Q: The target is a HIRAN domain-containing protein from Pseudomonadota, and the binder is a small designed protein.
Target sequence: MTDVSDRDEKPGRAAIVAGTGHKNENGASRARLIQRHCRKDMEIQLRREPSNPYDSNAISVWMPVPRFLFWGTKHVQIGYIKSRRAKSLAPVMDKGVKVEAFVHSFWAPDDLLIPRVSLSLYY
Starting binder sequence: SMSDEEKVEEFRKRMNEAMEESEDVDELKSFKERKEKIAAGVSGETGAEMRRILKQFEQFIEFMEQ

In silico complex, binder last:
């Protein structure tokens, strides 16, 4: 696990996760996954989707969860980087710059409204 | 000409859109005030559900203020 104290010395850049209210292709609720598993300072995997037919700047956001019946973790999608932020971030990633992402804060209601997840980005 | 159920779903959709689109707490508060006026004019279970949504939106605003 990456040491969060190193992040306190360098301000992270903010990014908000969009689409947290949608279901993944396997039918899993992103909101439910966030409610069950999301934690402050959790390391987040960002995946570039340059071939996305709806947004060539798309960056999907993936959260680790425990694997059922297996050792270790798997990653599940919880959304996308908001398009405005993705527009500036995608070129950076395409140049090969490693972007580290961690949960800065989150709000995960039981029902009614969708969750908000905010990330700290380091690069 | 929307049914009561459709009114609640549209209300929820608008609240979720505002949450995703805005990072400005004052803008969110103004939005909430306008939606409270709408909900105040709605009676019965439909209005009660709108007010439950608004209470949760208030919790979101409190989160944003932290």
């Amino acid at each position: 696990m990456t040491d969060v104290s190193d992040r306190d010395e360098k301000p992270g850049r903010a990014a908000i996760v969009a689409g947290t209210g949608h279901k993944n292709e396997n039918g899993a609720s992103r909101a439910r996954l966030i409610q069950r598993h999301c934690r402050k300072d959790m390391e987040i995997q960002l995946r570039r989707e340059p071939s996305n037919p709806y947004d060539s700047n798309a960056i999907s956001v993936w959260m680790p969860v425990p694997r059922f019946l297996f050792w270790g973790t798997k990653h599940v999608q919880i959304g996308y980087i908001k398009s405005r932020r993705a527009k500036s971030l995608a070129p950076v990633m395409d140049k090969g710059v490693k972007v580290e992402a961690f949960v800065h804060s989150f709000w995960a209601p039981d029902d009614l409204l969708i969750p908000r997840v905010s990330l700290s980005l380091y690069y | 000409s929307m049914s009561d159920e459709e009114k609640v779903e549209e209300f929820r959709k608008r609240m979720n859109e505002a949450m995703e689109e805005s990072e400005d707490v004052d803008e969110l508060k103004s939005f909430k005030e306008r939606k409270e006026k709408i909900a105040a004019g709605v009676s019965g279970e439909t209005g009660a559900e709108m007010r439950r949504i608004l209470k949760q939106f208030e919790q979101f605003i409190e989160f944003m203020e932290q």
All structures and effects discussed here are computed by a structural model; they are plausible, but no experiment has confirmed them. The first trial makes two changes in the binder's helix 3, Q59->M and F60->Y. How does the pair compare with the parent sequence, which is still the starting design?

A: It is a much poorer predicted binder, so the parent sequence stays. Position 59 makes only slight contact with the target's W107 before and after. F60 lies against W107 and R116, and Y60 keeps both contacts while adding an H-bond to R116. Elsewhere, the backbone of the binder's S22 loses its H-bond to R116. These contacts don't account for so large a drop, and the trial can't say which change is responsible.

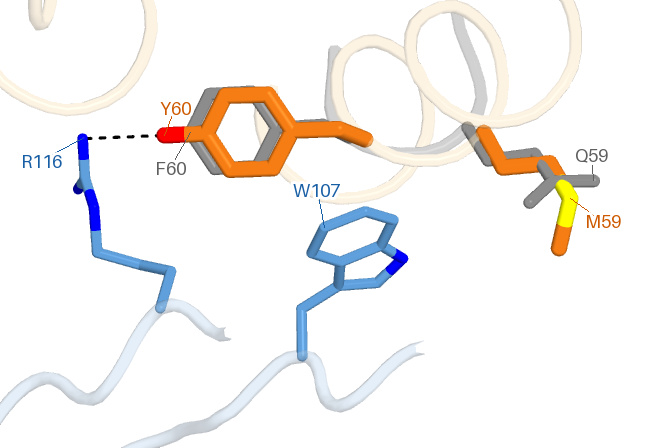
Close-up of Q59->M and F60->Y, old side chains gray, new ones orange, with target residues W107 and R116 in blue. Here and below, any dashes link polar atoms that lie close in one sampled model; the text goes by what most predictions agree on, which may be fewer bonds.

Q: Next, on the same parent sequence, R12->Y in helix 1 is paired with E23->F in the loop after it. What happens?

A: The predicted effect is strongly negative, and neither change is kept. In the parent sequence, the R12 side chain H-bonds to the backbone of the target's L112 and rests on that residue. E23 touches I16 and forms a salt bridge with K82. F23 has no charge to offer K82, which may be part of the problem, but the model finds no dependable placement for the variant, and the two changes can't be separated here.

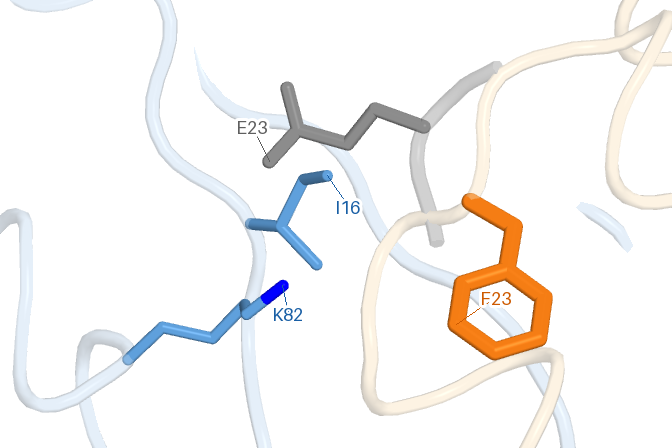
Close-up of E23->F, laid onto the parent's pose, with target residues I16 and K82.

Q: What if R12->Y is tried alone, with E23 left in place?

A: Predicted binding is again far weaker, so R12 remains. This time the loss belongs to one change. Tyrosine is large and can H-bond, but it lacks arginine's positive charge and long, flexible reach. A likely reading is that it can't replace R12's combined polar and packing contact with L112. The new side chain's position is too uncertain to say more.

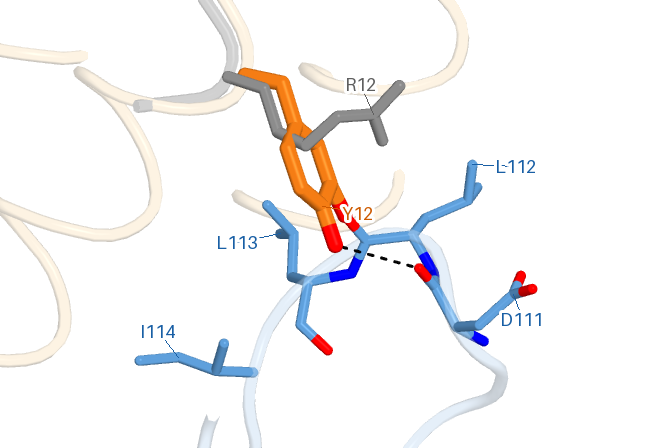
Close-up of R12->Y with target residues D111, L112, L113 and I114.

Q: The next trial is a gentle one, E21->D in helix 1. Does shortening that acid matter?

A: Hardly: the calculation rates it level with the parent sequence, which is retained. E21 sits at the edge of the interface, making only marginal contact with the target's K82, and D21 does the same. The negative charge is preserved and little contact was at stake, which probably explains the indifference.

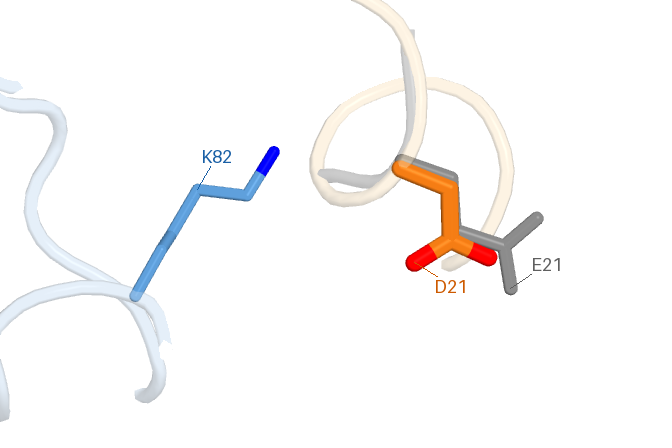
Close-up of E21->D with target residue K82.

Q: Now two changes together, N16->K in helix 1 and E23->Y in the loop. How do they fare?

A: They are heavily disfavored by the calculation, and the parent sequence carries on unchanged. N16 lies against the target's L113 and I114, and its side chain H-bonds to the backbone of I114. E23 contributes its contact with I16 and its salt bridge with K82. A lysine at 16 would bring a charge to a largely greasy spot, while Y23 would give up the salt bridge. Either could hurt, but the pair leaves no reliable pose and doesn't show which does.

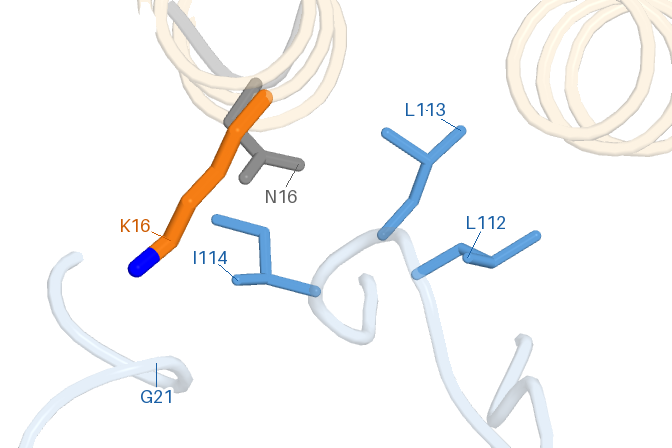
Close-up of N16->K, laid onto the parent's pose, with target residues G21, L112, L113 and I114.

Q: Helix 1 also holds E20. What does the charge reversal E20->K do by itself?

A: The modelled interface deteriorates badly, so E20 stays. Its side chain H-bonds to the backbone of the target's G19 and touches I114, while its own backbone H-bonds to K82. Lysine swaps a negative group for a positive one close to the positive K82, so repulsion is a reasonable suspect. The model no longer places the binder with confidence.

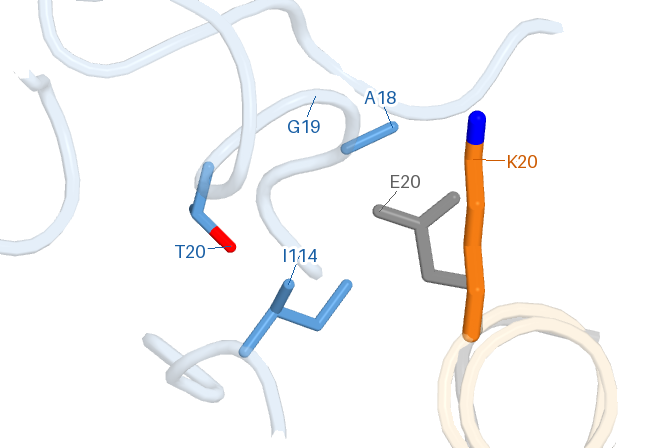
Close-up of E20->K, laid onto the parent's pose, with target residues A18, G19, T20 and I114.

Q: Another helix 1 pair follows: R12->A with N16->L. Does trimming one side chain and greasing the other help?

A: No, this is a far poorer predicted binder, and both original residues are kept. A12 is too small and nonpolar to supply R12's H-bond to the backbone of L112. L16 could still meet the greasy L113 and I114, but it can't H-bond to the backbone of I114 as N16 does. Lost polar contacts are the likely theme, though the blame can't be divided between the two.

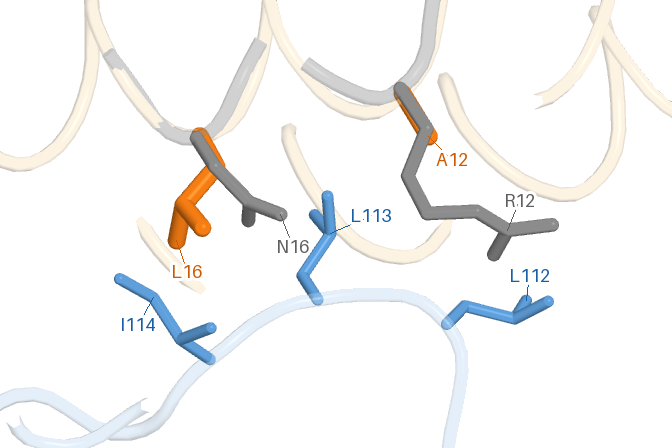
Close-up of R12->A and N16->L, laid onto the parent's pose, with target residues L112, L113 and I114.

Q: Turning to helix 3, the next trial combines F57->V and F63->M. Can smaller or more flexible greasy side chains stand in for the two rings?

A: Not according to the prediction, which falls sharply; the parent sequence keeps both phenylalanines. F57 covers the target's L113, and F63 spans S105, F106, W107 and R116. Valine and methionine are still hydrophobic, so losing aromatic surface is the probable cost. Which ring matters more is left open, as the variant has no trustworthy pose.

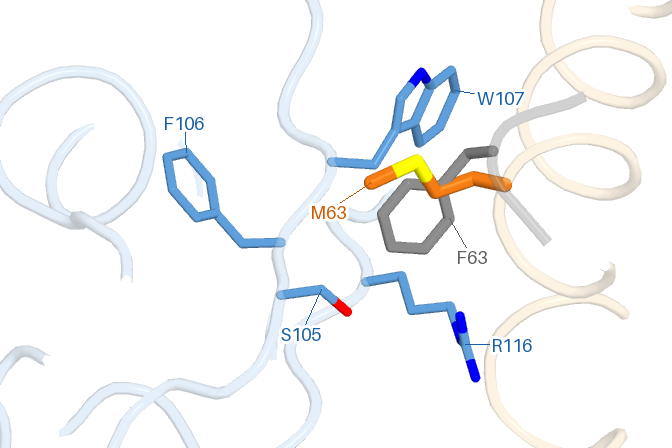
Close-up of F63->M with target residues S105, F106, W107 and R116.

Q: F63->Q is then tried alone. What does a polar, non-aromatic side chain do there?

A: It makes predicted binding much weaker, and F63 is retained. The ring sits among S105, F106, W107 and R116, a patch with two aromatic residues of its own. Glutamine offers H-bonding groups but no ring, and seems a poor partner for F106 and W107. The predicted complex loses its well-defined arrangement.

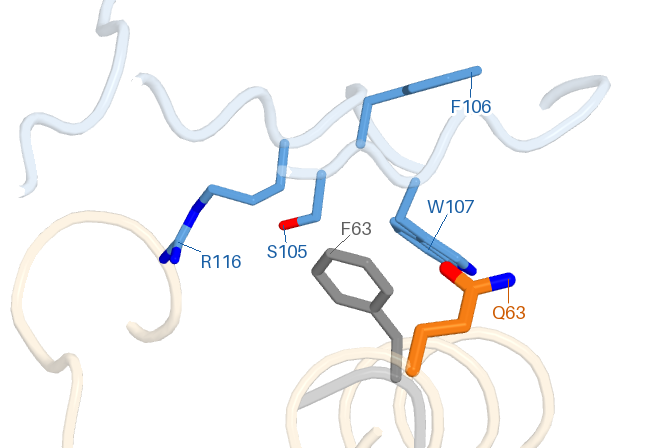
Close-up of F63->Q, laid onto the parent's pose, with target residues S105, F106, W107 and R116.

Q: E20->K returns, now accompanied by E21->Q. Does the neighbor change the picture?

A: The predicted effect is still strongly negative, so neither change is adopted. E20's contacts with G19, K82 and I114 are at stake again, whereas E21 only grazes K82. Since E20->K fails to the same broad degree alone, it may well be enough to explain this result; the part played by Q21 remains unknown.

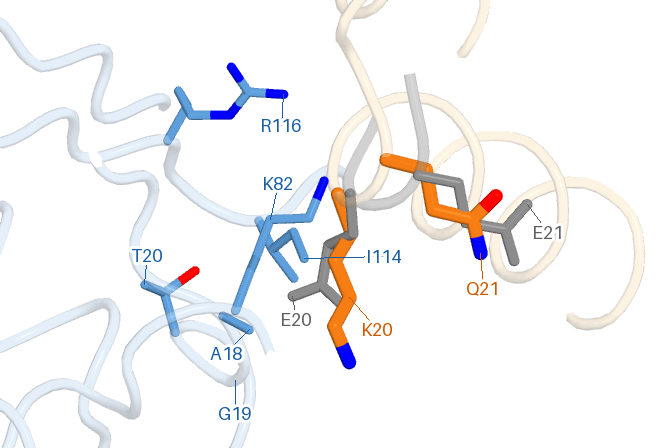
Close-up of E20->K and E21->Q, laid onto the parent's pose, with target residues A18, G19, T20, K82, I114 and R116.

Q: Next come two helix 3 changes, Q56->R and F63->Y. How does the pair compare?

A: It is a better predicted binder, and both changes enter the parent sequence. Q56 touches W107, P109, L112 and L113 and H-bonds through its side chain to the backbones of D111 and L113. R56 gives up those H-bonds, but rests on D110, L112 and L113 and forms a salt bridge with D110. Y63 keeps all of F63's contacts and adds an H-bond to S105. The S22 backbone H-bond to R116 and I53's contact with L112 disappear. The new charge pairing and the H-bond plausibly outweigh these losses, but the gain belongs to the pair.

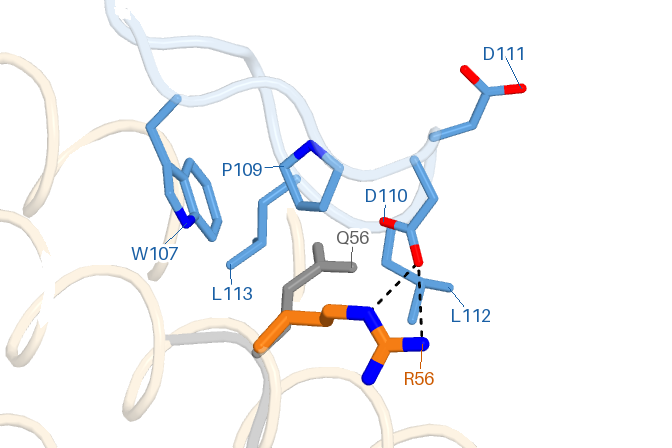
Close-up of Q56->R with target residues W107, P109, D110, D111, L112 and L113.

Q: On that updated parent sequence, helix 1 gets M19->I. What does a branched side chain do there?

A: Predicted binding is stronger, and I19 joins the parent sequence. M19 sits against W107, L113 and I114, with its backbone H-bonded to R116. I19 keeps all of this and also touches R116. The S22 backbone H-bond to R116 returns. R56 now reaches W107 and P109 but leaves D110, and E23 loses its salt bridge with K82. A compact, greasy side chain seems to suit this mostly hydrophobic spot.

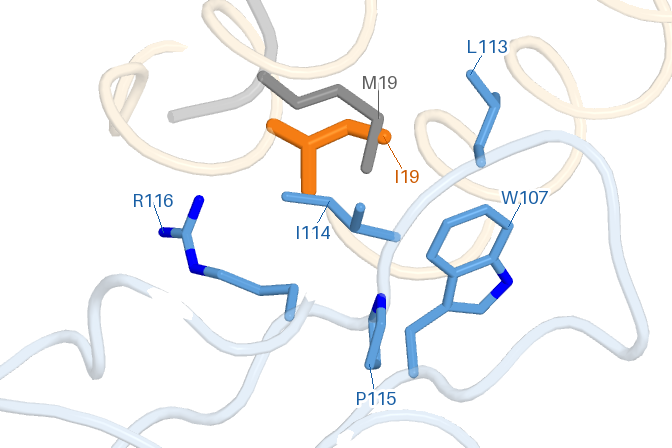
Close-up of M19->I with target residues W107, L113, I114, P115 and R116.

Q: With I19 in place, F57->K is tried alone in helix 3. Is a charge tolerated at that position?

A: It is strongly disfavored by the calculation, and F57 remains. The phenylalanine covers the target's L113, a purely greasy contact. Lysine puts a charged group where a hydrophobic one was, which probably costs that contact without a clear replacement. No dependable pose emerges.

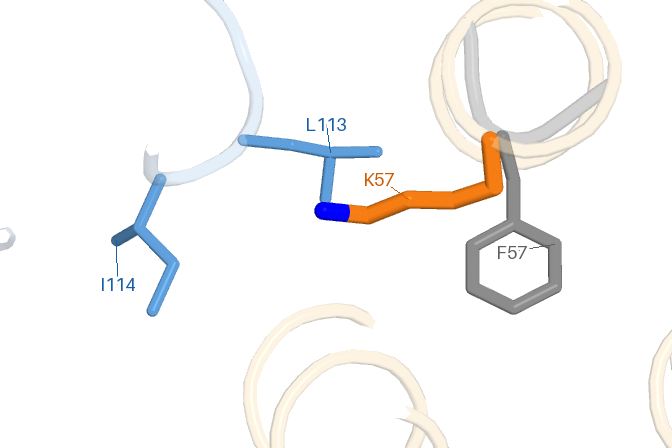
Close-up of F57->K, laid onto the parent's pose, with target residues L113 and I114.

Q: The next trial joins E23->D in the loop to E49->P in helix 3. Where does that land?

A: It comes out about even with the parent sequence, which is not replaced. E23 rests on I16; D23 instead forms a salt bridge with R116. E49 has only a faint contact with L112, and P49 has no lasting one. R56 also loses its contacts with W107 and P109 and its side-chain H-bond to the backbone of D111. The new salt bridge may offset these losses, but the individual effects are hidden.

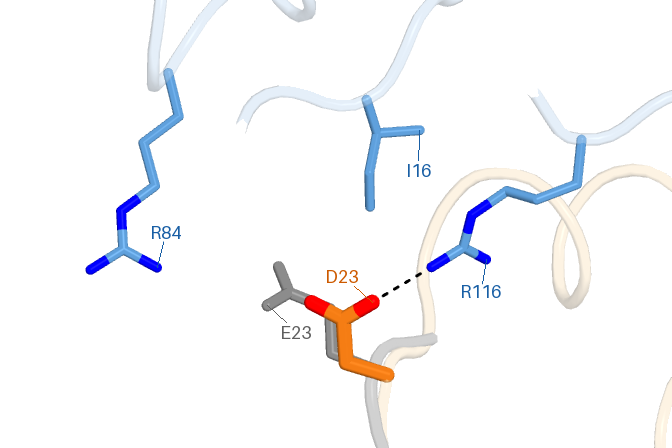
Close-up of E23->D with target residues I16, R84 and R116.

Q: R56->K swaps one positive side chain for another. Does the calculation care?

A: It sees no real difference, so R56 is kept. Both residues lie along W107, P109, L112 and L113. R56 has a salt bridge with D111 and a side-chain H-bond to that residue's backbone; K56 drops the H-bond but forms salt bridges with both D110 and D111. Keeping the positive charge beside these acids is probably what makes the two interchangeable.

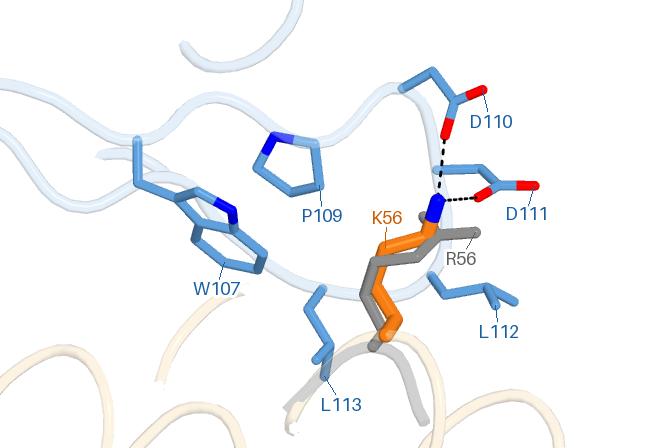
Close-up of R56->K with target residues W107, P109, D110, D111, L112 and L113.

Q: What about a bigger ring in helix 3, F60->W?

A: The modelled interface deteriorates severely, and F60 stays. It contacts W107 and R116. Tryptophan is also aromatic, so the loss isn't about missing a ring; its extra bulk may simply not fit. The variant's position is unresolved, so that remains a guess.

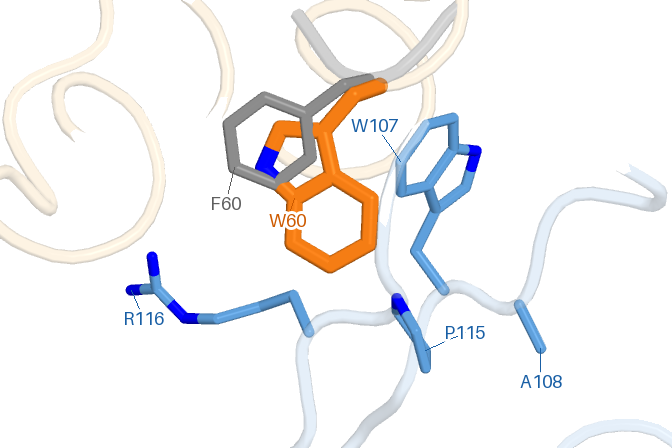
Close-up of F60->W, laid onto the parent's pose, with target residues W107, A108, P115 and R116.

Q: E20->K appears once more, this time with F57->Y. Does the updated parent sequence tolerate it?

A: No, the pair is a far poorer predicted binder and is dropped. E20 now touches A18 as well as I114, while keeping its side-chain H-bond to the backbone of G19 and its backbone H-bond to K82. F57 still covers L113. The charge reversal at 20 is already harmful alone on the earlier parent, so this trial says little about whether Y57 is acceptable.

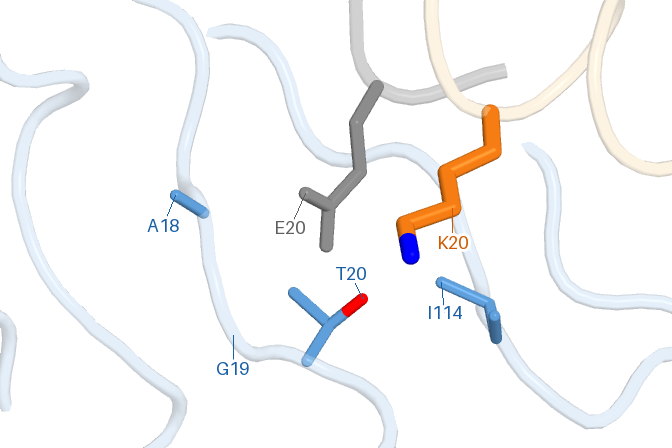
Close-up of E20->K with target residues A18, G19, T20 and I114.

Q: And F57->Q, a neutral polar side chain against L113?

A: Predicted binding is much weaker, so F57 is retained. Glutamine carries no charge, yet the result is as unfavorable in kind as with lysine. That suggests L113 needs a hydrophobic partner here, not merely an uncharged one.

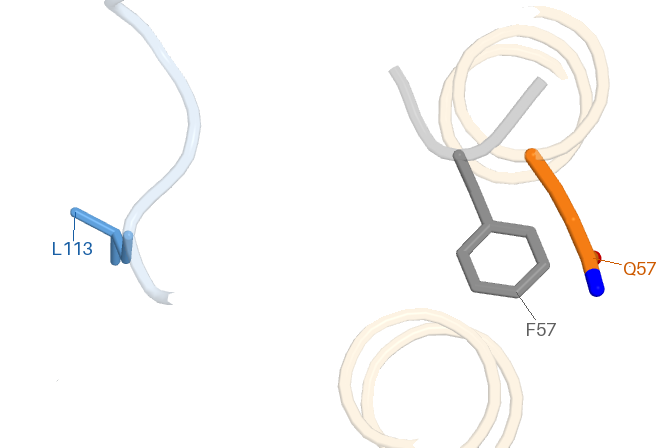
Close-up of F57->Q with target residue L113.

Q: Which sequence is the overall best, then?

A: It is the parent sequence formed by Q56->R, F63->Y and M19->I together, and it is a far better predicted binder than the starting design.
Final binder sequence: SMSDEEKVEEFRKRMNEAIEESEDVDELKSFKERKEKIAAGVSGETGAEMRRILKRFEQFIEYMEQ

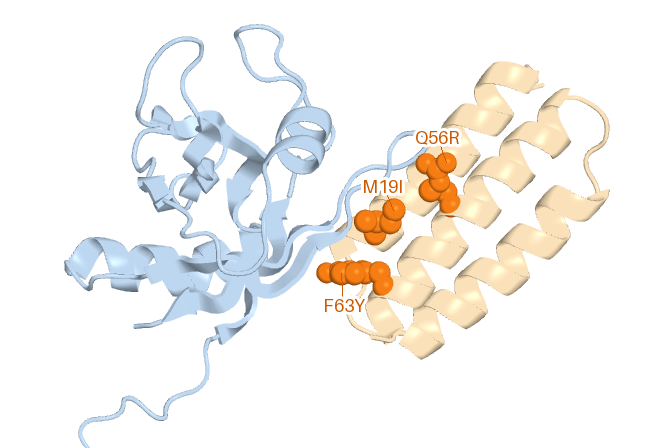
The whole final complex, target pale blue and binder pale orange, with the side chains that differ from the start as orange spheres.

Q: What do the predictions say this target wants from a binder?

A: They favor a greasy core with polar contacts around it, carried by helices 1 and 3. Position 57 should be hydrophobic to cover L113: K and Q both fail alone. Position 63 favors an aromatic ring beside F106 and W107; Q fails alone, and Y does well, though only seen alongside Q56->R. Position 60 is best left as F, since W fails alone and Y fails in a pair. At 19, I is preferred to M against W107, L113 and I114.

Around that core, position 56 suits a positive side chain near D110 and D111, with R and K about equal. Position 20 should keep its E, close to G19 and K82, because K is harmful there. R12 is worth keeping for its H-bond to the backbone of L112. N16 probably is too, although its replacements are only tested in pairs. At 23, an acid looks safer than a large ring, again only from paired changes, while 21 tolerates E or D.

The main things to avoid are polar or charged side chains against L113, a positive charge at 20, and the loss of the ring at 63. A plausible contact list isn't enough either: Y60 keeps its neighbors and gains an H-bond, yet its trial is still predicted to be much worse.